# Shaping a minibinder against a DUF1273 family protein

A phenylalanine near the start of a helix offered a conspicuous aromatic landmark on the target, a DUF1273 family protein from Bacteroidales. Beside it lay a largely helical surface where methionines and other nonpolar side chains mingled with aspartates and lysines.

Target sequence: MYNKNVAITGSTIEKTTKYDQFREDKIRMELYRIILPLYNEGYRTFTCNPHSYIGLLGADTIVMLREAGKCPEIILSVAIPETAFPADTDKVYCALYDDLIKQADNKKILPEKEFFGNALVGGHIICYYDDFSTEMQQICASGTPYTNIRKMI

Starting binder, 89 residues: MDEDDREFRIYLLRILKRLLDKGSKRSRRYRILRAAKDLLEAADDDLAAISDDDDDGDDDEETKRIIRNFIYVQRKAMKVLFELFDEEQ

Folding the sequences together gives this model.
Amino acid sequence: MYNKNVAITGSTIEKTTKYDQFREDKIRMELYRIILPLYNEGYRTFTCNPHSYIGLLGADTIVMLREAGKCPEIILSVAIPETAFPADTDKVYCALYDDLIKQADNKKILPEKEFFGNALVGGHIICYYDDFSTEMQQICASGTPYTNIRKMI
Amino acid sequence: MDEDDREFRIYLLRILKRLLDKGSKRSRRYRILRAAKDLLEAADDDLAAISDDDDDGDDDEETKRIIRNFIYVQRKAMKVLFELFDEEQ
């Protein structure tokens, strides 16, 4: 079984976004529903863009899966864009971001365009984009399997 | 939408309450479900106490401790929700 990368990314967290436990737990449940079957299919490495809303929550969901003992071989990789963390005035997001960076199995500074290009030739893309966004058009054209969580939330 | 998010939370707490009412109070599963419900309620209280306007709080170490505890509590509660979801499969 070959390890294939799952990219988790989407629209950048807006600076005015406040942490909302209720909304985000709902999203974490949807991420769990997507990540667990992919792991059971043989995917092991999940690479998250933590400046994206879904990438941040995806990384957190993987940490929770690890703590629950459900995916023992899961690998959390974090691709950190060179830009500043966009939700830098929200204390909960900042604390979560710092914690996830520390808990990642792999982390590297990776320009967002290079990360996205790698995702287009990877194994699967878990994403949150508007259907008519340039990003969604590129993902659809790539032929890479994807799950756009925007349609499920 | 705030209304949709509030309804989801009420739904989760109703499910937890229903499972607690049906379960043996001495079982480990009951104790875990009770703890998750208490943790979700406590996390809401802690989050509501965190001020956007931080003029009282060059008490940054206390605020950081509250936030770290909130994240820890949330993860424990979510572990229970994952197990409940698996049992409904």

All structures here were computed rather than measured, so every effect on binding is a prediction.

In the starting model, the binder's fourth helix ran across the site, from target K91 and V92, past M29 and M64, to Y32 and K70. Its first helix lay against target F22 and K26. Each candidate was made from the best design so far, called the template, and compared with it. Substitutions always refer to the binder.

## The methionine patch and its borders

Candidate 1 carried Q74R/M78F, and its predicted hold on the target was tighter. Binder Q74 had hydrogen-bonded to target Y19 and D25; arginine instead bonded to Q21 and formed a salt bridge with D25. Binder F78 lay against the same target residues as the methionine had: D25, R28, M29 and M64. Elsewhere, binder R9 also paired with target D25, while binder F8 left target F22.

Positive charge beside an aspartate and a broad, rigid ring against methionines were both plausible gains, though their contributions could not be separated. Both substitutions entered the template.

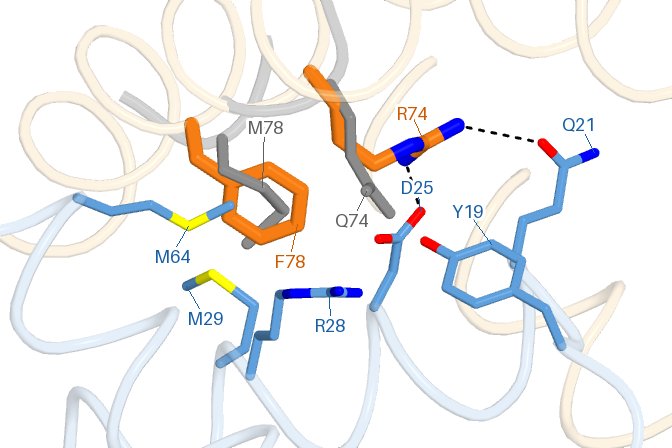
Q74R/M78F among target Y19, Q21, D25, R28, M29 and M64, with old side chains gray, new ones orange and target residues blue. Dashes in these pictures mark polar contacts in a single prediction; a bond that most other predictions lack is treated as absent in the text.

When F8H/K79I was modeled as candidate 2, the complex was greatly stabilized. Binder K79 had rested only on target A68, whereas isoleucine covered M64, E67 and A68, probably extending the nonpolar contact. Binder F8 had leaned on target K26 and M29, but histidine merely grazed F22.

The neighboring contacts changed too. Binder R9 exchanged its packing on target F22 and its bridge to D25 for a hydrogen bond between its own backbone and that of F22. Binder I10 reached target Q21, and binder Y11 reached target F22. Removing the phenyl ring may have let this segment settle differently, although neither substitution was tested alone. Both were carried forward.

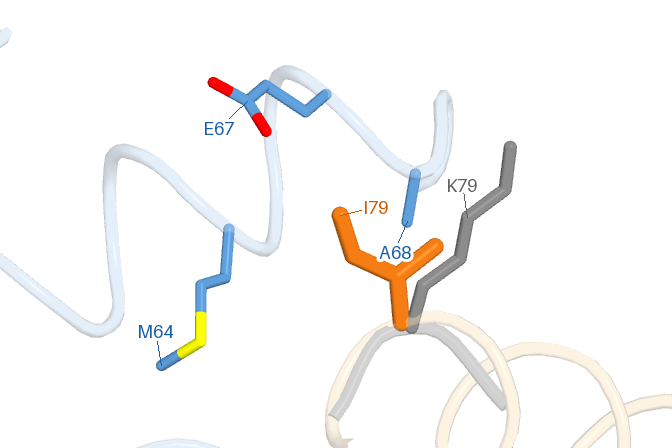
K79I beside target M64, E67 and A68.

Under K76R/F82L, candidate 3, the predicted interface became neither stronger nor weaker. Lysine and arginine at binder position 76 both just brushed target E67. Binder F82 had spanned target M29, Y32, M64 and L65, while the smaller leucine kept only Y32. New packing elsewhere, including binder L47 and F70 on target V92, may have offset the loss. The template was unchanged.

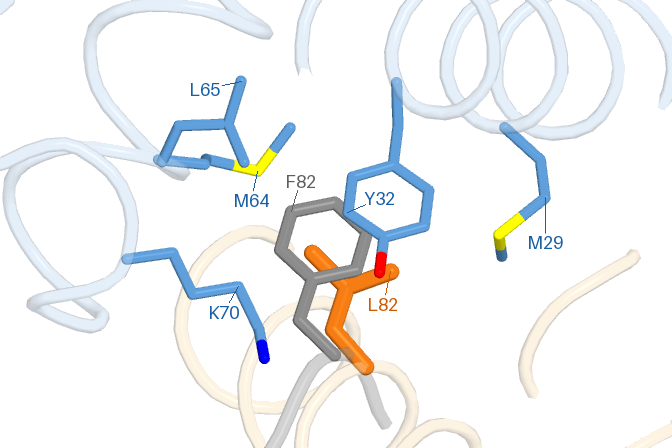
F82L with target M29, Y32, M64, L65 and K70.

Candidate 4 combined Y11Q/F82L, and its computed grip was far looser. Binder Y11 had nestled among target F22, D25, K26 and M29; glutamine found no lasting partner, and the backbone bond from binder R9 to target F22 disappeared. Binder L82 retained target M29 and Y32. Since F82L had been tolerated in candidate 3, losing the tyrosine ring was the likelier cause. Neither substitution was kept.

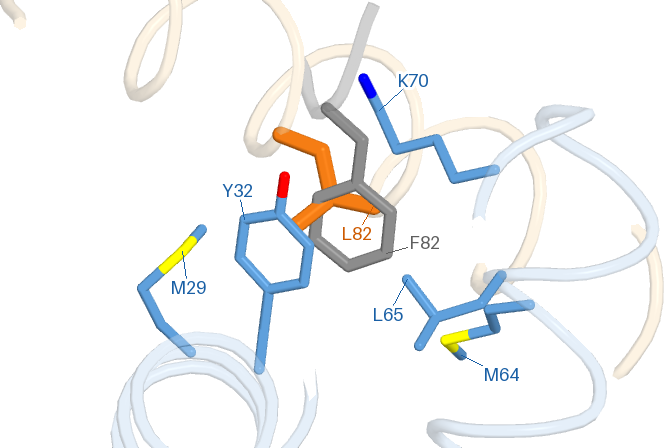
F82L in this candidate, near target M29, Y32, M64, L65 and K70.

## The acidic pair and the F22 edge

Modeling I67Y/R75Q in candidate 5 left the complex strongly destabilized. In the template, binder I67 touched target K91 and V92, while binder R75 formed salt bridges with target D60 and D99 and lay along V63 and M64. The candidate could not be placed reliably, so its contacts were unknown. Lost charge pairing or crowding by the tyrosine could have been responsible, and the template stayed.

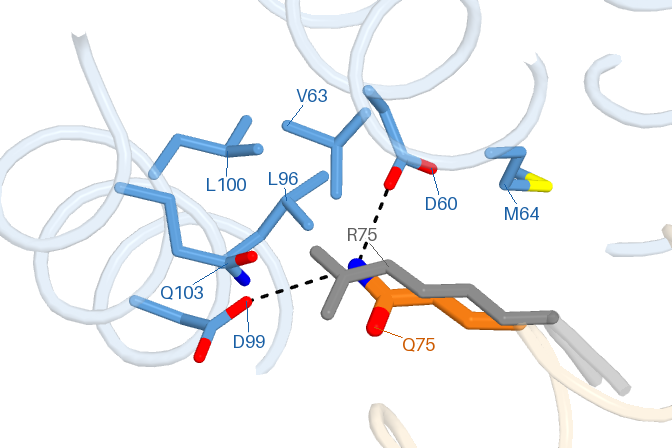
R75Q with target D60, V63, M64, L96, D99, L100 and Q103.

With Y11Q/R28K, candidate 6 had a much weaker predicted interface. Binder position 28 made no persistent contact as either residue. Glutamine again gave up the tyrosine's contacts, and binder R9, I10 and R14 lost their earlier interactions with target Q21 or F22, although R9 now rested against F22. The recurrence suggested that Y11 helped position the whole segment. The pair was discarded.

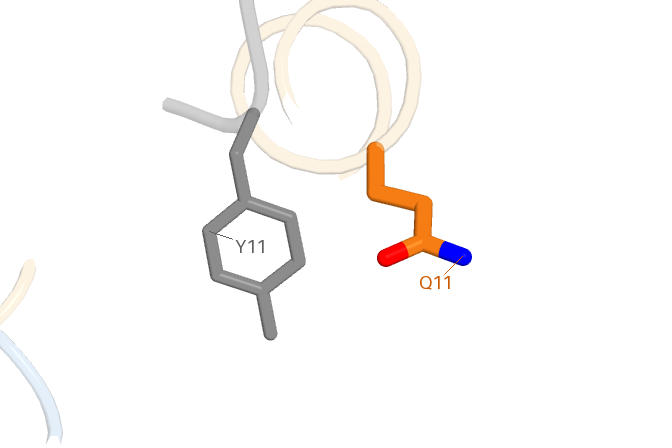
Y11Q, with the earlier binder superimposed on the new pose and no target residue near enough to draw.

Candidate 7 introduced E7Q/Y11H, and the expected hold was far looser. Binder E7 had only skimmed target F22, so glutamine there had little contact to lose. Binder H11 still met target F22 but not D25, K26 or M29, and the backbone bond to F22 was gone. A smaller, more polar ring apparently could not stand in for tyrosine. The template remained.

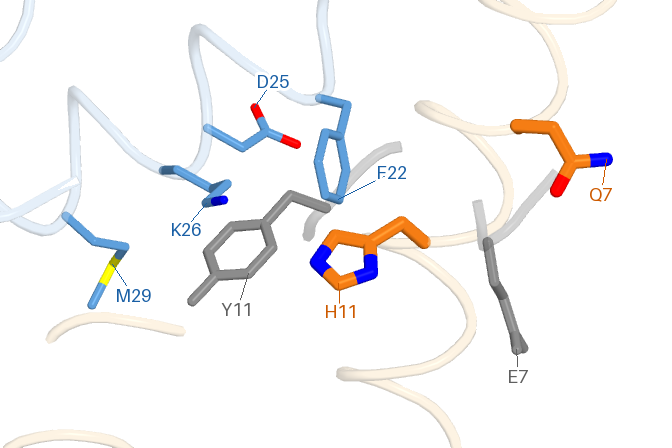
E7Q/Y11H near target F22, D25, K26 and M29.

## The rim of the site

When D55W/I79V was modeled in candidate 8, the stability of the complex was essentially unaffected. In a binder loop, D55 had formed a salt bridge with target K91; tryptophan lay on V92 instead, and the backbone of binder G57 bonded to target K91. One interaction may have replaced another. Binder V79 preserved the contacts with target M64, E67 and A68, suggesting that either branched side chain suited that spot. Neither change was adopted.

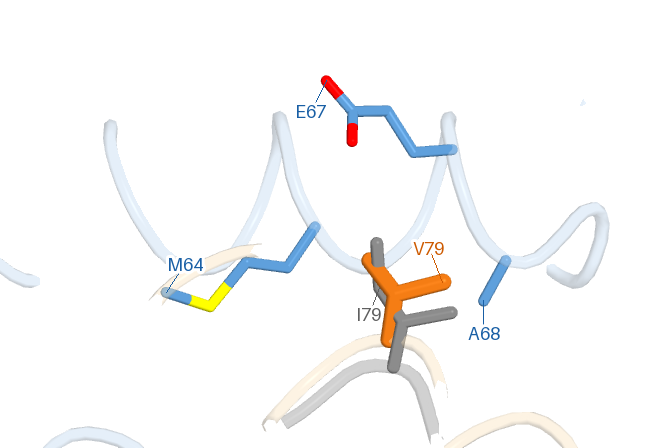
I79V against target M64, E67 and A68.

Under I10V/E83D, the computed interface of candidate 9 was about as strong as before. Valine kept the contact that binder I10 had made with target Q21. Binder E83 had scarcely reached target A68 and K70, whereas aspartate formed a salt bridge with K70. That brought no evident net gain, perhaps because water competes well for charges at an interface's edge. The template was retained.

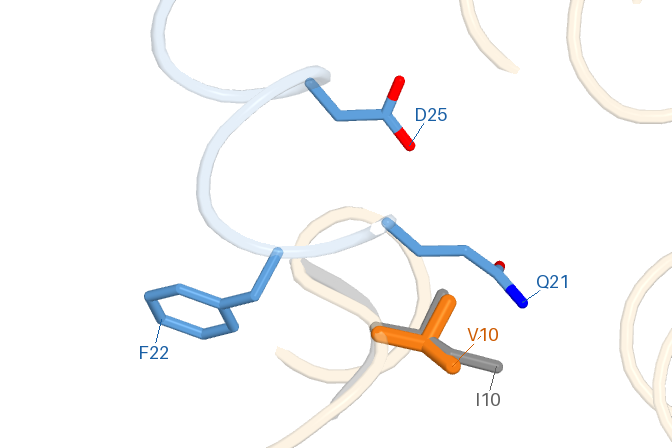
I10V beside target Q21, F22 and D25.

Candidate 10 carried L12E/E83K, with a far looser predicted hold. Binder L12 had rested on target D25, and glutamate lost that contact, plausibly through repulsion between the two acids. Binder position 83 stayed at the fringe of target A68 and K70. The contacts pointed toward L12E, although placing a lysine near target K70 could also have hurt. Both were dropped.

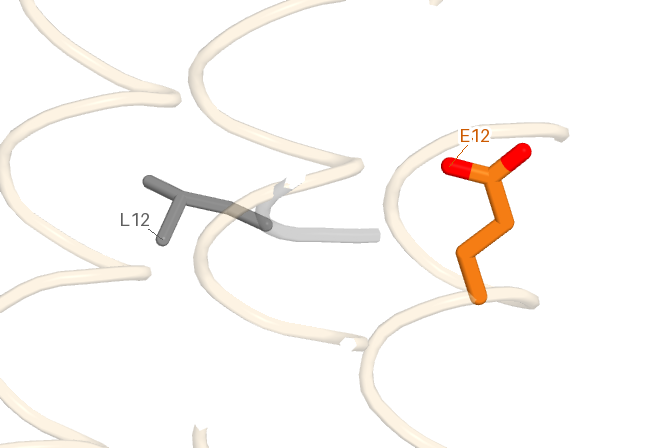
L12E, with the earlier binder overlaid on the new pose and no target residue within drawing range.

In the model of candidate 11, R9W/F70H, the complex was severely destabilized. Binder W9 lost the backbone bond to target F22 and made no stable contact, while binder Y11 came away from target F22 and D25. Binder F70 had covered target Y19 and Q21; histidine offered a hydrogen bond to Y19 instead. The bulky tryptophan may have displaced its segment, but reduced packing at position 70 could have shared the blame. The candidate was set aside.

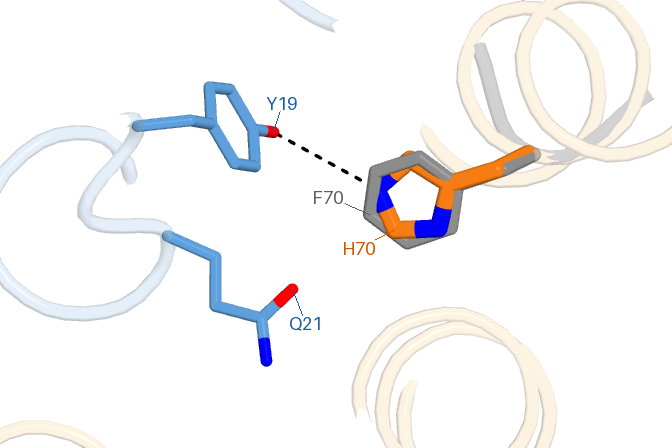
F70H with target Y19 and Q21.

Under R9P/D86E, candidate 12's modeled interface became weaker. Proline, which has no backbone amide hydrogen and restricts the chain's shape, lost the bond to target F22 and only grazed it. Binder D86 had hydrogen-bonded to target Y32 and paired with K70; the longer glutamate did neither, despite carrying the same charge. Either loss could have explained the decline, and the template stood.

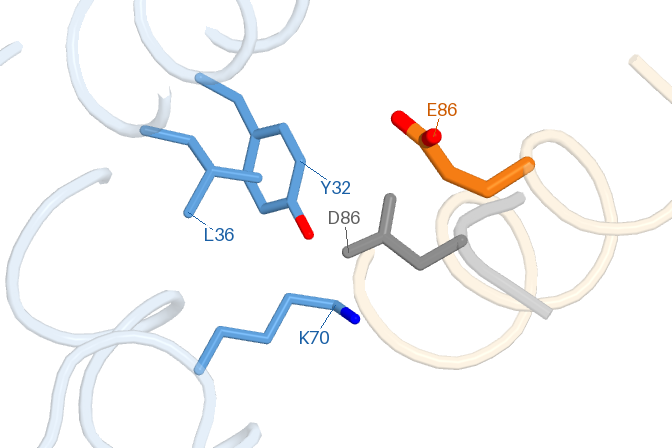
D86E near target Y32, L36 and K70.

## Around target D60, D99 and F22

Candidate 13 paired R14D/R75Q, and its predicted grip loosened sharply. Binder R14 had lain against target F22, a contact aspartate did not keep, and the nearby backbone bond vanished too. Binder Q75 hydrogen-bonded to target D60 and touched M64, but a neutral amide could not replace the salt bridges to D60 and D99. With both regions disturbed, the cost could not be assigned to one substitution. Neither was retained.

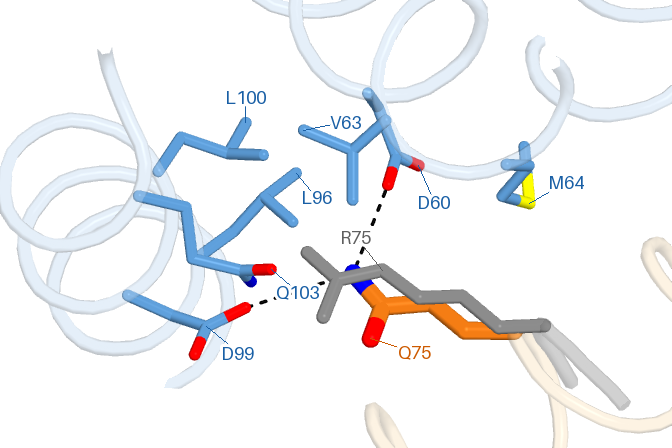
R75Q in this candidate, among target D60, V63, M64, L96, D99, L100 and Q103.

When T63Y/R75W was modeled as candidate 14, the complex was greatly destabilized. Binder T63 had made only glancing contact with target K91, whereas binder R75 had engaged the target's acidic pair. No dependable arrangement emerged from which to read new contacts. A bulky, uncharged indole seemed a poor partner for the aspartates, though an effect of T63Y could not be excluded. The template was kept.

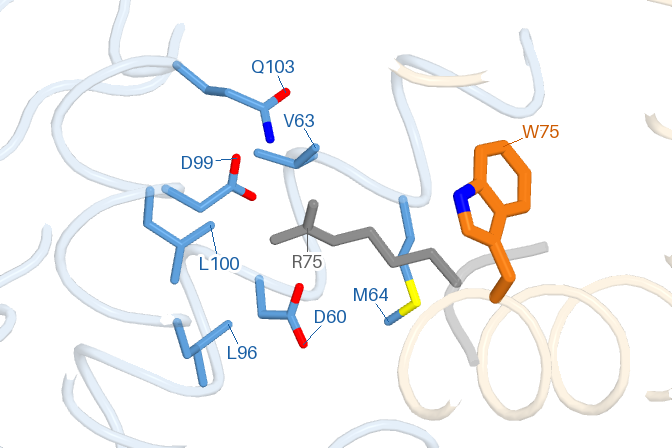
R75W with target D60, V63, M64, L96, D99, L100 and Q103.

With Y11Q/R14W, the interface of candidate 15 was predicted to be much weaker. Binder Q11 touched target F22 but missed D25, K26 and M29, and binder W14 did not maintain arginine's contact with target F22. A new hydrogen bond from the backbone of binder L12 to target D25 did not make up the difference. The result again fitted a need for tyrosine's broad ring, and the pair was rejected.

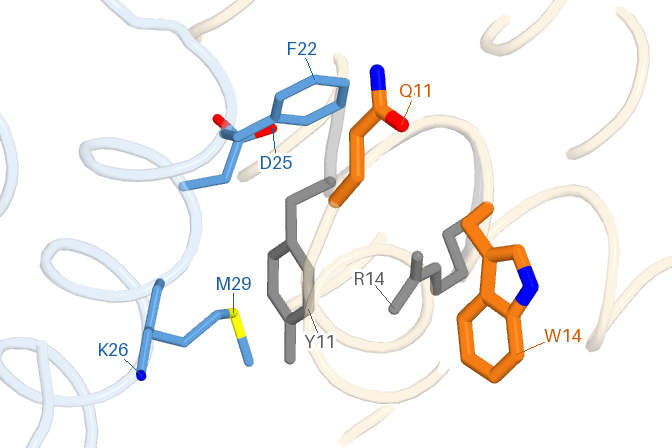
Y11Q/R14W beside target F22, D25, K26 and M29.

Candidate 16 introduced H8Y/E83A, and the computed hold was far looser. Alanine removed only the marginal contacts of binder E83. Binder Y8 gained packing on target D25 and K26, but the backbone bond to F22 was lost, as were the contacts of binder I10 with target Q21 and binder Y11 with target F22. This largely reversed the rearrangement in candidate 2, suggesting that a large ring at position 8 competed with its neighbors for the target. Neither substitution was kept.

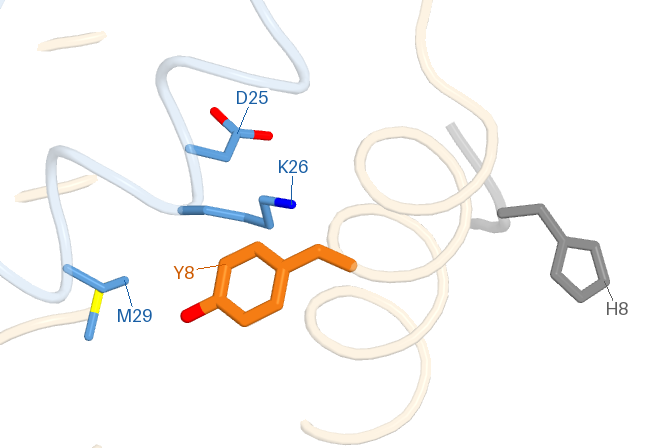
H8Y with target D25, K26 and M29, the earlier binder superimposed on the new pose.

Modeling D44E/R75Y in candidate 17 gave a heavily destabilized complex. Binder D44 had no regular partner on the target, and the candidate's placement was too uncertain to describe. Glutamine, tryptophan and now tyrosine at binder position 75 had all accompanied large losses. Each came with another substitution, but the missing charge beside target D60 and D99 was the simplest shared explanation. The template did not change.

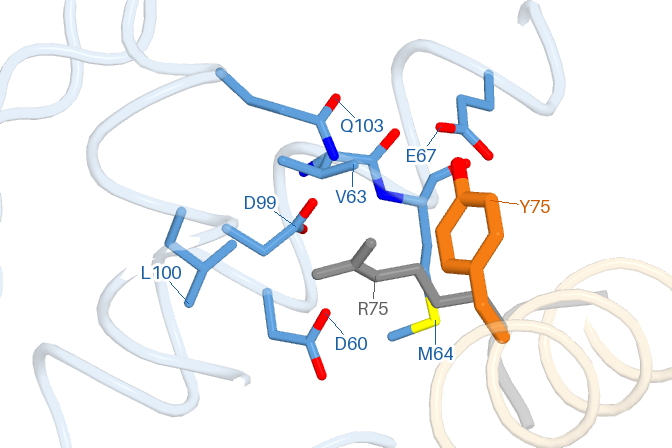
R75Y laid onto the earlier design's pose, with target D60, V63, M64, E67, D99, L100 and Q103.

## The flanking lysines

Under D55E/E83A, candidate 18's predicted interface was neither stronger nor weaker. Binder E55 lost the aspartate's salt bridge to target K91, and binder A83 just brushed target K70. Both original acids therefore seemed dispensable, and the tolerance of E83A pointed to H8Y as the main problem in candidate 16. The template was left as it was.

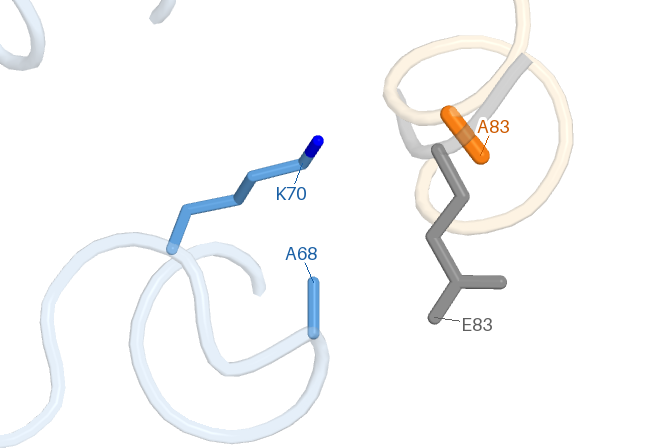
E83A near target A68 and K70.

## The whole interface

The best design was candidate 2, which carried F8H/Q74R/M78F/K79I and was predicted to bind far better than the start. Its interface was modeled with confidence.

Final sequence: MDEDDREHRIYLLRILKRLLDKGSKRSRRYRILRAAKDLLEAADDDLAAISDDDDDGDDDEETKRIIRNFIYVRRKAFIVLFELFDEEQ

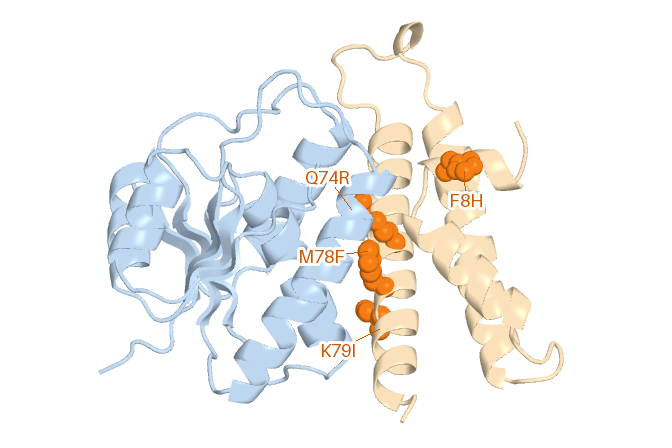
The final complex, with the target pale blue, the binder pale orange and side chains that differ from the start as orange spheres.

Along the binder's fourth helix, the predictions favored nonpolar packing flanked by well-placed charges. Binder F78, a branched I79 or V79, and F82 covered the patch around target M29 and M64, with leucine tolerated at 82 in one pairing. Binder R75 bridged target D60 and D99, and binder R74 finally paired with target D60 and bonded to Y19. Binder I67, F70 and I71 added packing, while D86 reached target Y32 and K70, although their individual contributions were not isolated.

At target F22, the predictions favored a binder segment that fitted as a unit: a backbone bond from R9, the broad ring of Y11, and packing from I10 or V10, L12 and R14, with histidine preferred to a larger ring at 8. Changes to avoid included removing the charge at 75, shrinking the ring at 11 and, less certainly, placing acids at 12 or 14 or tryptophan or proline at 9. Peripheral salt bridges from binder positions 55 and 83 offered little predicted benefit.